# Side-chain changes in a nanobody against a methionine sulfoxide reductase

The target was peptide-methionine (R)-S-oxide reductase from Actinomycetota.

Target sequence: MNTTTSGVYRCRACNADLFRSDAKFDSHCGWPSFYQPSDRDNVILREDRGLGTIRTEVLCGTCGSHLGHVFDDAPQTPTGDRYCINSVSLMLDGQD

Starting nanobody, numbered sequentially along the chain: QVQLVESGGGLAQAGGSLRLSCAASGRTDSIKVTAWFRQPPGKEREFVAAGIWSTGNTYYADSVKGRFTISRDNAKNTVYLQMNSLKPEDTAVYYCAASTRYTTLLERDMDYWGQGTQVTVSS

Backbone model:
């Protein structure tokens, strides 16, 4: 989901704070992309092996729900990272 | 600084059990994750199990799920790996690892490692 609204993206399963809209960027992949979580400890990283590739899976740090994957292929961002997150795993909370 | 010391390795028969211990000392309040990795003979080191200190959540490699259990005794700063239904394929040097920087299961993110303890499972 692409949005320009400021706010907090939360885990749909457990409502944990995961990403902020000001870290969101257009990666042209059709999924919400962030260059960092709200706090690095709000997610857990795990190796994900597939045919011919090794990816880094991103889980909710609180409940362990699958969120998506992170790649180190976004050098245009402050962190160089691209958290490619399934929009159905997120809920956008309004700006406080 | 954190120091990790494994113990409990040894020889087991297929179908048997062993319990590994990982005693942590030093600045143990900084630990976010404790994990077990293993290196089978002639193979790369691989993830086995991990516990997240803040949530208590545990994670297992598919090859050990249902047979191995990670647990923690906070009073002793010790993490255990209970290994049941052992197979010859479980033969490896087992390492305890910890991350103080991240909530992570990735080997490259672990900043403290034990010396390793040998587990050998005969058929």
């Amino acid at each position: 989901m692409n949005t320009t609204t400021s706010g907090v993206y939360r885990c749909r399963a457990c409502n944990a704070d995961l990403f902020r809209s000001d870290a969101k960027f257009d990666s042209h992949c059709g999924w919400p992309s962030f260059y960092q979580p709200s706090d690095r400890d709000n997610v857990i990283l795990r190796e994900d092996r597939g045919l011919g590739t090794i990816r880094t899976e991103v889980l909710c740090g609180t409940c362990g729900s699958h969120l998506g994957h992170v790649f180190d292929d976004a050098p245009q961002t402050p962190t160089g990272d691209r958290y490619c997150i399934n929009s159905v795993s997120l809920m956008l909370d309004g700006q406080d | 600084q954190v120091q990790l010391v494994e113990s409990g390795g040894g020889l087991a028969q297929a179908g048997g059990s062993l319990r590994l211990s990982c005693a942590a000392s030093g600045r143990t309040d900084s630990i976010k994750v404790t994990a077990w990795f293993r290196q089978p003979p002639g193979k790369e080191r691989e993830f086995v199990a991990a516990g997240i200190w803040s949530t208590g959540n545990t994670y297992y490699a598919d090859s050990v799920k249902g047979r191995f259990t990670i647990s923690r005794d906070n009073a002793k700063n010790t993490v255990y790996l209970q290994m049941n239904s052992l197979k010859p394929e479980d033969t490896a040097v087992y390492y305890c690892a910890a991350s103080t920087r991240y909530t992570t299961l990735l080997e490259r993110d672990m900043d403290y490692w034990g010396q390793g303890t040998q587990v050998t499972v005969s058929s």

All structures and binding effects described here were computational predictions, not measurements made in a laboratory.

## 1. Position 55

The first step put lysine in place of the binder's Thr55, a CDR2 residue that grazed the target's loop at Gly61 and Thr62. The prediction was for no real difference in affinity, and the starting design was retained. Lysine rested against Gly61, while the binder's Thr103 lost a hydrogen bond to the target's Asp41 backbone, so the effects may have cancelled.

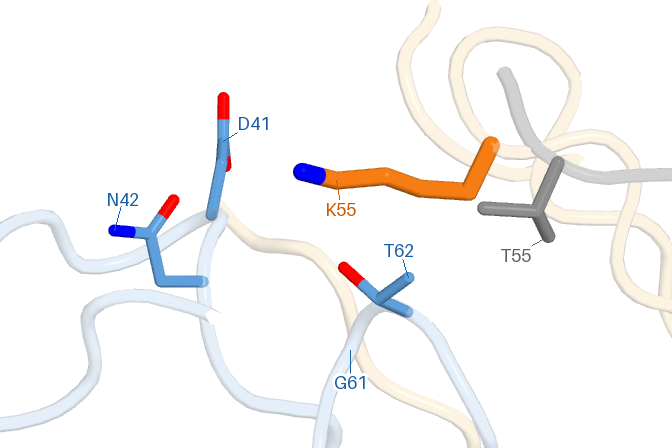
Lysine in place of Thr55 near target Asp41, Gly61 and Thr62, with the old side chain gray, the new one orange and the target blue. Here and below, any dashes link polar atoms that lie close in one sampled model; the description keeps to bonds found in a majority of the models.

## 2. Positions 32, 102 and 108

The binder received histidine in place of Lys32, arginine in place of Tyr102 and threonine in place of Arg108. Lys32, in CDR1, had formed a salt bridge with the target's Asp41. In CDR3, Tyr102 had lain against target Arg40, and Arg108 had brushed Thr56.

Binding was expected to fall, and the changes were discarded. His32 and Thr108 found no stable partner, and Arg102 leaned on Asp41. The binder's Arg101 approached the like-charged Arg40, and Thr103 lost its backbone hydrogen bond to Asp41. Poorer charge pairing was a plausible cause, though no single change could be blamed.

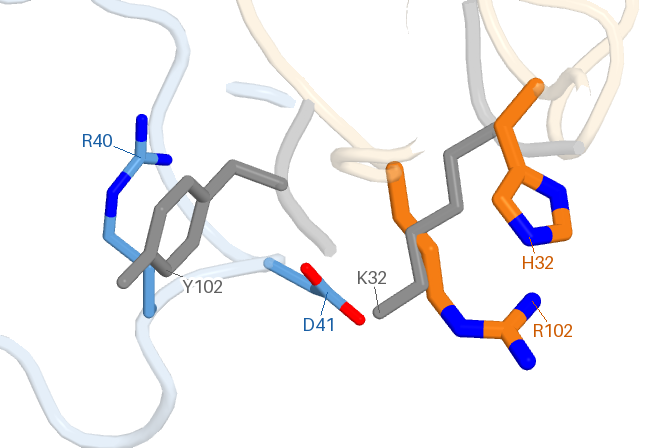
Arginine in place of Tyr102 and histidine in place of Lys32, with target Arg40 and Asp41.

## 3. Positions 32, 102 and 103

This step put tyrosine in place of Lys32, phenylalanine in place of Tyr102 and serine in place of Thr103. All three had contacted the target's helix at Arg40 or Asp41, and Thr103 had hydrogen-bonded to both and to Val43. The variant was dropped, being predicted to bind far worse. It could not be placed reliably on the target, leaving the individual effects unresolved.

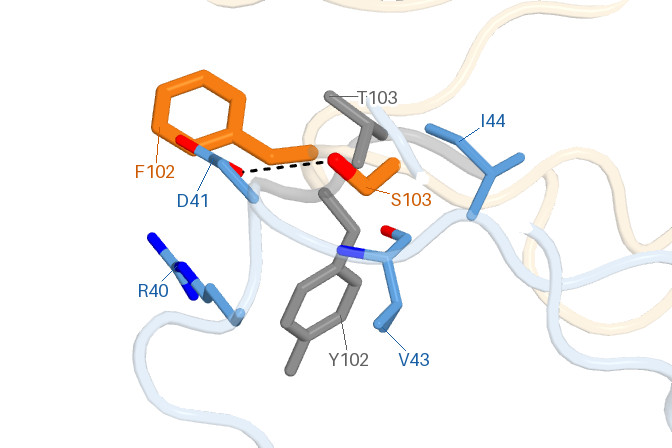
Serine in place of Thr103 and phenylalanine in place of Tyr102, with target Arg40, Asp41, Val43 and Ile44.

## 4. Position 32

Tyrosine in place of Lys32, the partner of target Asp41, was next tried alone. Against the best design so far, it ranked far lower for predicted binding and was rejected. Again no dependable complex emerged. A neutral ring cannot replace lysine's salt bridge, and this change alone could have accounted for step 3.

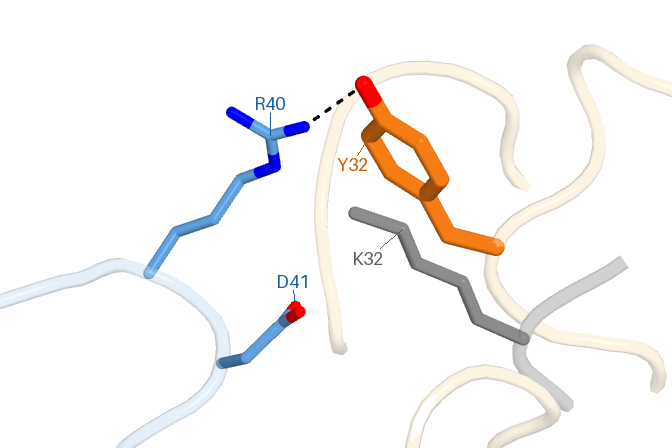
Tyrosine in place of Lys32, with target Arg40 and Asp41.

## 5. Position 59

Glutamate was put in place of Tyr59, whose ring in CDR2 had covered the target's strand residues Ile44 and Leu59. This binder was predicted to engage the target much less tightly than the best design so far, and was set aside. Its position on the target was uncertain, but a charged carboxylate probably suited that hydrophobic surface poorly.

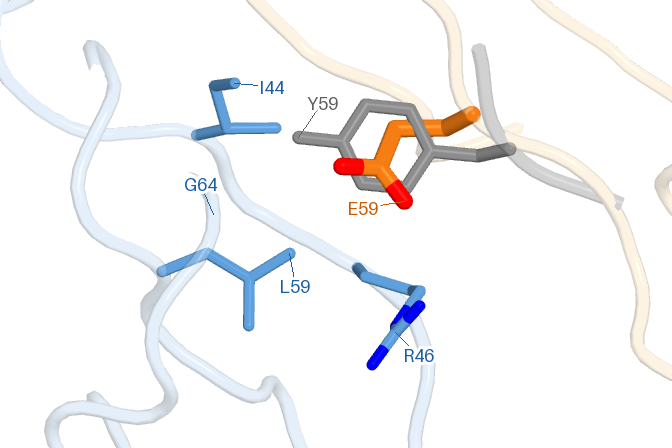
Glutamate in place of Tyr59, with target Ile44, Arg46, Leu59 and Gly64.

## 6. Position 102

Glutamine was put in place of Tyr102, which had rested on target Arg40. The computed effect was strongly unfavorable, so tyrosine stayed. Glutamine made a hydrogen bond to Arg40, but the neighboring Thr103 lost its hydrogen bonds to Arg40 and Asp41. The smaller side chain may have given the loop too little support.

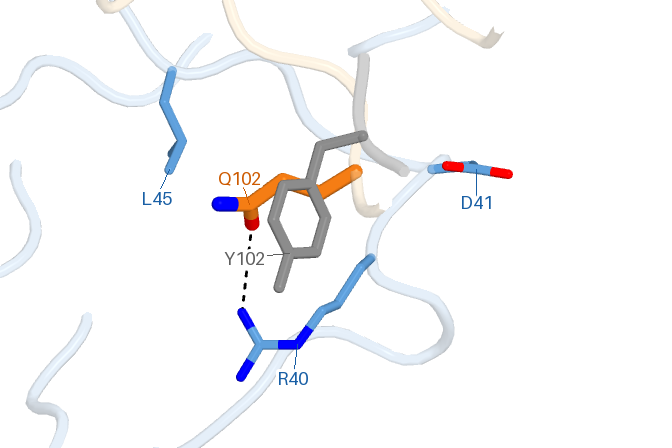
Glutamine in place of Tyr102, with target Arg40, Asp41 and Leu45.

## 7. Positions 52, 59 and 106

The changes were leucine in place of Ile52, lysine in place of Tyr59 and lysine in place of Leu106. The first two residues had touched target Ile44, while Leu106, in CDR3, had lain across Leu45, Arg46, Glu47 and Thr56.

The forecast was a large loss in affinity, and none was kept. No trustworthy arrangement was found. Putting positive charges on hydrophobic contacts near the target's Arg46 may have been costly, but the changes were not separated.

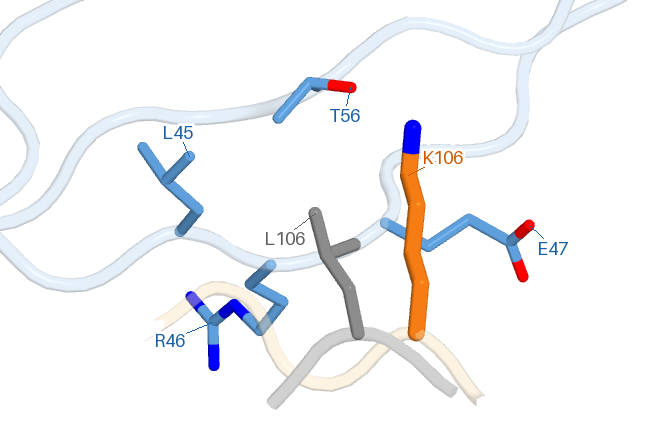
Lysine in place of Leu106, overlaid on the earlier design's pose, with target Leu45, Arg46, Glu47 and Thr56.

## 8. Position 106

Phenylalanine was put in place of Leu106, on the target strand running from Leu45 to Glu47. Binding was expected to fall sharply, so leucine remained. The variant had no well-defined placement. Since both residues are hydrophobic, the ring's size or shape was the likelier problem.

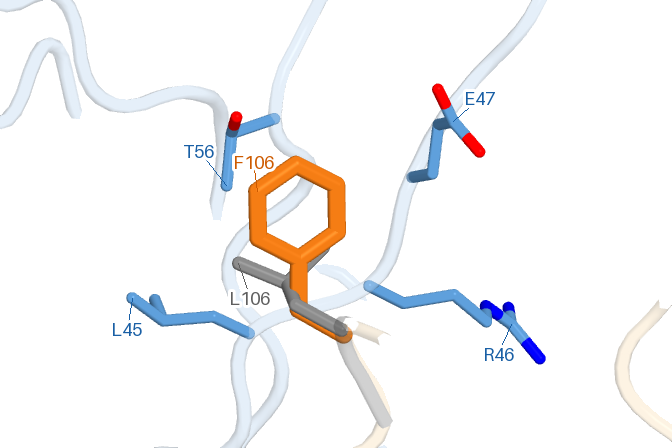
Phenylalanine in place of Leu106, with target Leu45, Arg46, Glu47 and Thr56.

## 9. Positions 57, 59 and 103

This step put leucine in place of Asn57, histidine in place of Tyr59 and methionine in place of Thr103. Asn57, in CDR2, had hydrogen-bonded to the target's Thr62 backbone, Tyr59 had covered Ile44 and Leu59, and Thr103 had bonded to Arg40, Asp41 and Val43.

The variant was predicted to bind better and became the best design so far. Leu57 settled against target Cys63, while His59 only skimmed Ile44, Arg46 and Leu59. Met103 kept the backbone bond to Arg40, lay against Asp41, Ile44 and Gly61, and paired its backbone with that of Leu45. Added nonpolar contact and strand pairing probably outweighed the lost hydrogen bonds, though the credit belonged to the set.

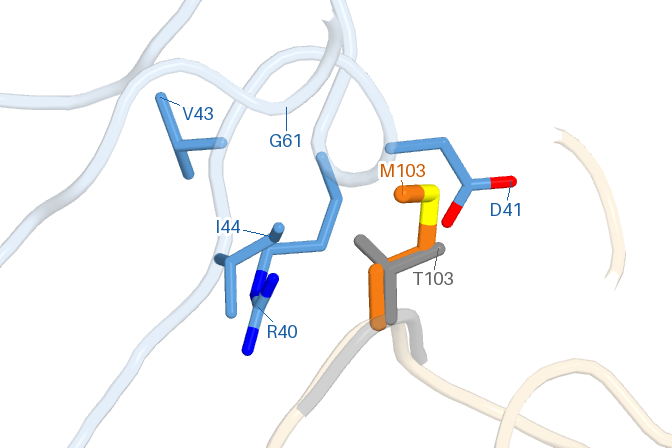
Methionine in place of Thr103, with target Arg40, Asp41, Val43, Ile44 and Gly61.

## 10. Position 106

In the new design, threonine was put in place of Leu106, which still lay across target Leu45, Arg46 and Glu47. It ranked far below the best design so far for predicted binding and was discarded. Threonine scarcely reached those residues, and the binder's Met103 lost contact with Gly61. Together with step 8, this suggested a site fitted to leucine's size.

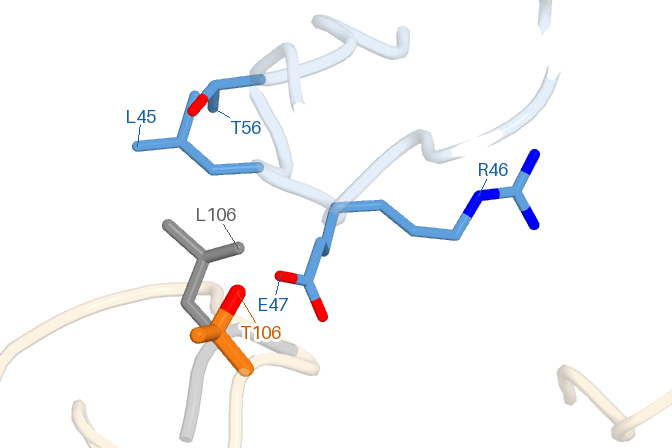
Threonine in place of Leu106, with target Leu45, Arg46, Glu47 and Thr56.

## 11. Positions 102, 105 and 106

The binder received arginine in place of Tyr102, valine in place of Leu105 and tyrosine in place of Leu106. Tyr102 had touched target Arg40, and Leu106 the strand from Leu45 to Glu47. Leu105, also in CDR3, had rested on Ile44 and Arg46 and hydrogen-bonded backbone to backbone with Leu45.

This binder was predicted to hold the target much less tightly, and was rejected without a credible complex to inspect. The ring at 106 recalled step 8, although the other changes could also have contributed.

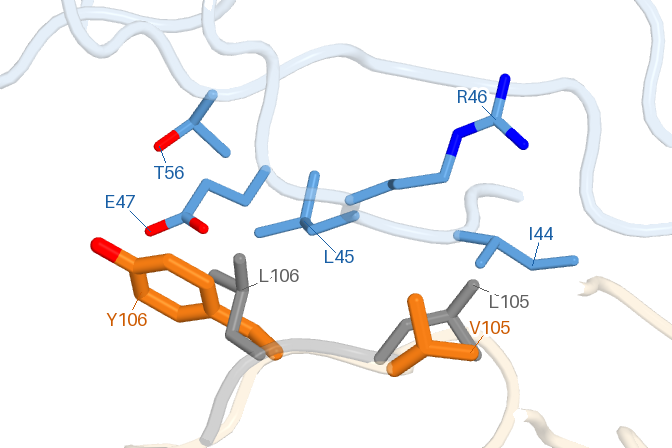
Tyrosine in place of Leu106 and valine in place of Leu105, overlaid on the earlier design's pose, with target Ile44 through Glu47 and Thr56.

## 12. Position 57

Phenylalanine was put in place of Leu57, which had sat against target Cys63. The computed verdict was strongly unfavorable, and leucine was retained. The ring lay on Ile44 and Gly64 instead, and the binder's His59 gained packing and a hydrogen bond with Arg46. However, Met103 lost Gly61 and Leu105 lost Ile44, suggesting that the ring displaced more valuable CDR3 contacts.

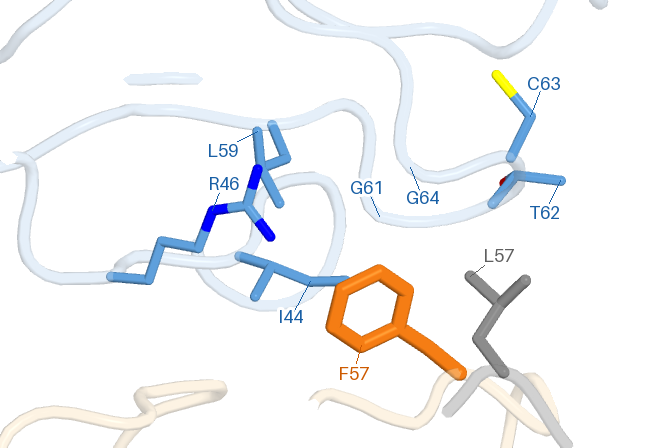
Phenylalanine in place of Leu57, with target Ile44, Arg46, Leu59 and the loop from Gly61 to Gly64.

## 13. Positions 32, 104 and 105

The changes were serine in place of Lys32, valine in place of Thr104 and isoleucine in place of Leu105. Lys32 had paired with target Asp41, Thr104 in CDR3 had grazed Arg40 and Leu45, and Leu105 had lain along the strand.

A large loss in affinity was predicted, and all were abandoned. The binding geometry was unresolved. Removing the salt bridge was one possible cause, and branching close to the backbone at 105 was another.

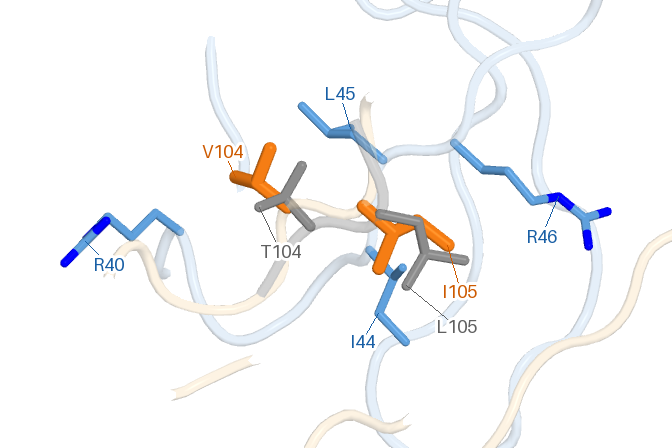
Isoleucine in place of Leu105 and valine in place of Thr104, with target Arg40, Ile44, Leu45 and Arg46.

## 14. Position 102

Arginine in place of Tyr102, the neighbor of target Arg40, was now tried alone. Binding was expected to rise, and this became the best design so far. Arg102 lay against Arg40 and Leu45 and hydrogen-bonded to the target's Tyr83. Its long chain apparently gained enough contact to offset the nearby like charge. The accompanying changes or different background in steps 2 and 11 had probably hidden this benefit.

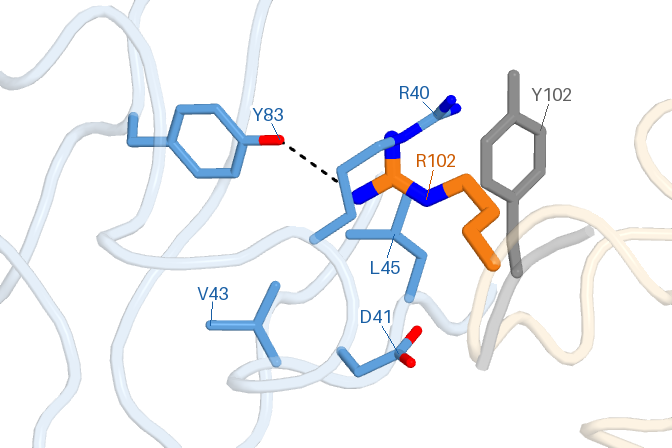
Arginine in place of Tyr102, with target Arg40, Asp41, Val43, Leu45 and Tyr83.

## 15. Positions 32, 102 and 109

This step put arginine in place of Lys32, tyrosine in place of Arg102 and glycine in place of Asp109. Lys32 had paired with target Asp41, and Arg102 had reached Arg40, Leu45 and Tyr83. Asp109 in CDR3, originally salt-bridged to Arg40, by now only brushed Leu45.

The variant was predicted to bind far worse and was dropped. Arg32 preserved the salt bridge but brought positive charge near Arg40, Tyr102 touched only Arg40, and Gly109 made no lasting contact. Undoing step 14 probably explained part of the loss.

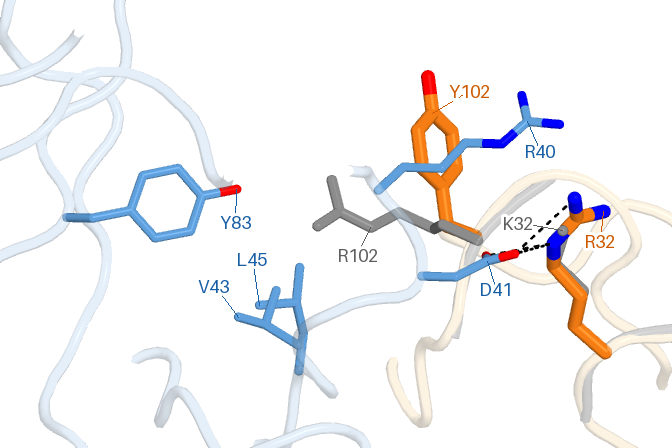
Tyrosine in place of Arg102 and arginine in place of Lys32, with target Arg40, Asp41, Val43, Leu45 and Tyr83.

## 16. Positions 57, 104 and 109

The binder received tyrosine in place of Leu57, leucine in place of Thr104 and tryptophan in place of Asp109. Leu57 had contacted target Cys63, while the other two had lightly touched Leu45. The variant ranked far below the best design so far for predicted binding and was not kept. No reliable complex was obtained. A ring at 57 echoed step 12, but any of these larger side chains might have caused crowding.

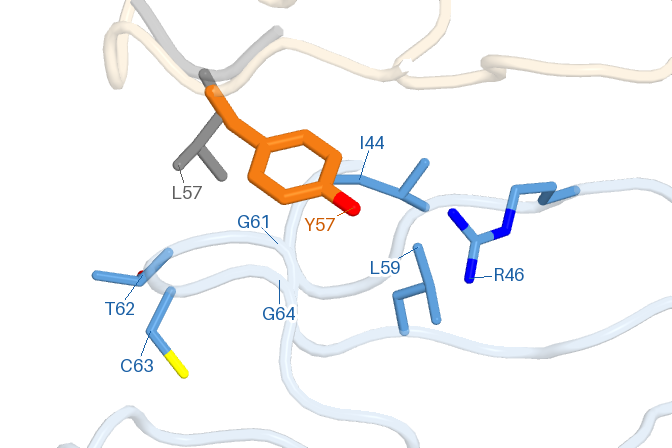
Tyrosine in place of Leu57, overlaid on the earlier design's pose, with target Ile44, Arg46, Leu59 and the loop from Gly61 to Gly64.

## What the target favored

The best design overall came from step 14 and carried Leu57, His59, Arg102 and Met103. It was predicted to bind far better than the starting nanobody, with a confidently modelled interface.

Final sequence: QVQLVESGGGLAQAGGSLRLSCAASGRTDSIKVTAWFRQPPGKEREFVAAGIWSTGLTHYADSVKGRFTISRDNAKNTVYLQMNSLKPEDTAVYYCAASTRRMTLLERDMDYWGQGTQVTVSS

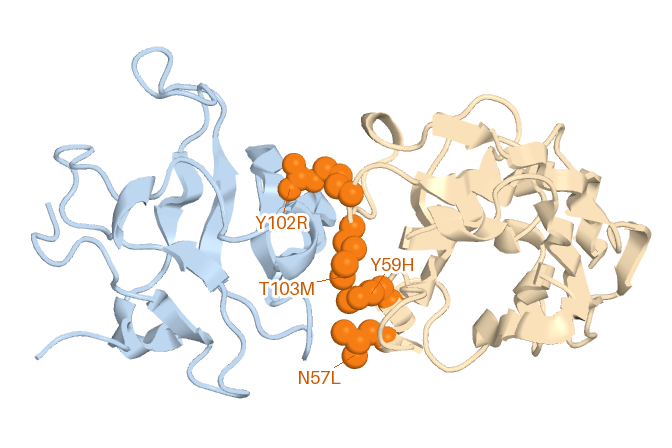
The final complex, with the target pale blue, the binder pale orange and the side chains that differ from the start as orange spheres.

At the target's helix, the predictions favored the binder's Lys32 opposite Asp41, and a long arginine at 102 reaching past Arg40 to Tyr83. Along the strand, they favored Met103 and Leu105, both covering target Ile44 and pairing with the Leu45 backbone, with Leu106 lying across Leu45 to Glu47. In CDR2, Ile52 on target Ile44 and Leu57 on Cys63 completed the nonpolar surface. Support for Leu57, His59 and Met103 as improvements came from their joint introduction.

The predictions argued against tyrosine at 32, phenylalanine at 57 or 106, glutamate at 59, glutamine at 102 and threonine at 106. Overall, they favored well-fitted aliphatic side chains beside a preserved salt bridge, and disfavored new contacts gained at the expense of CDR3's hold on the target.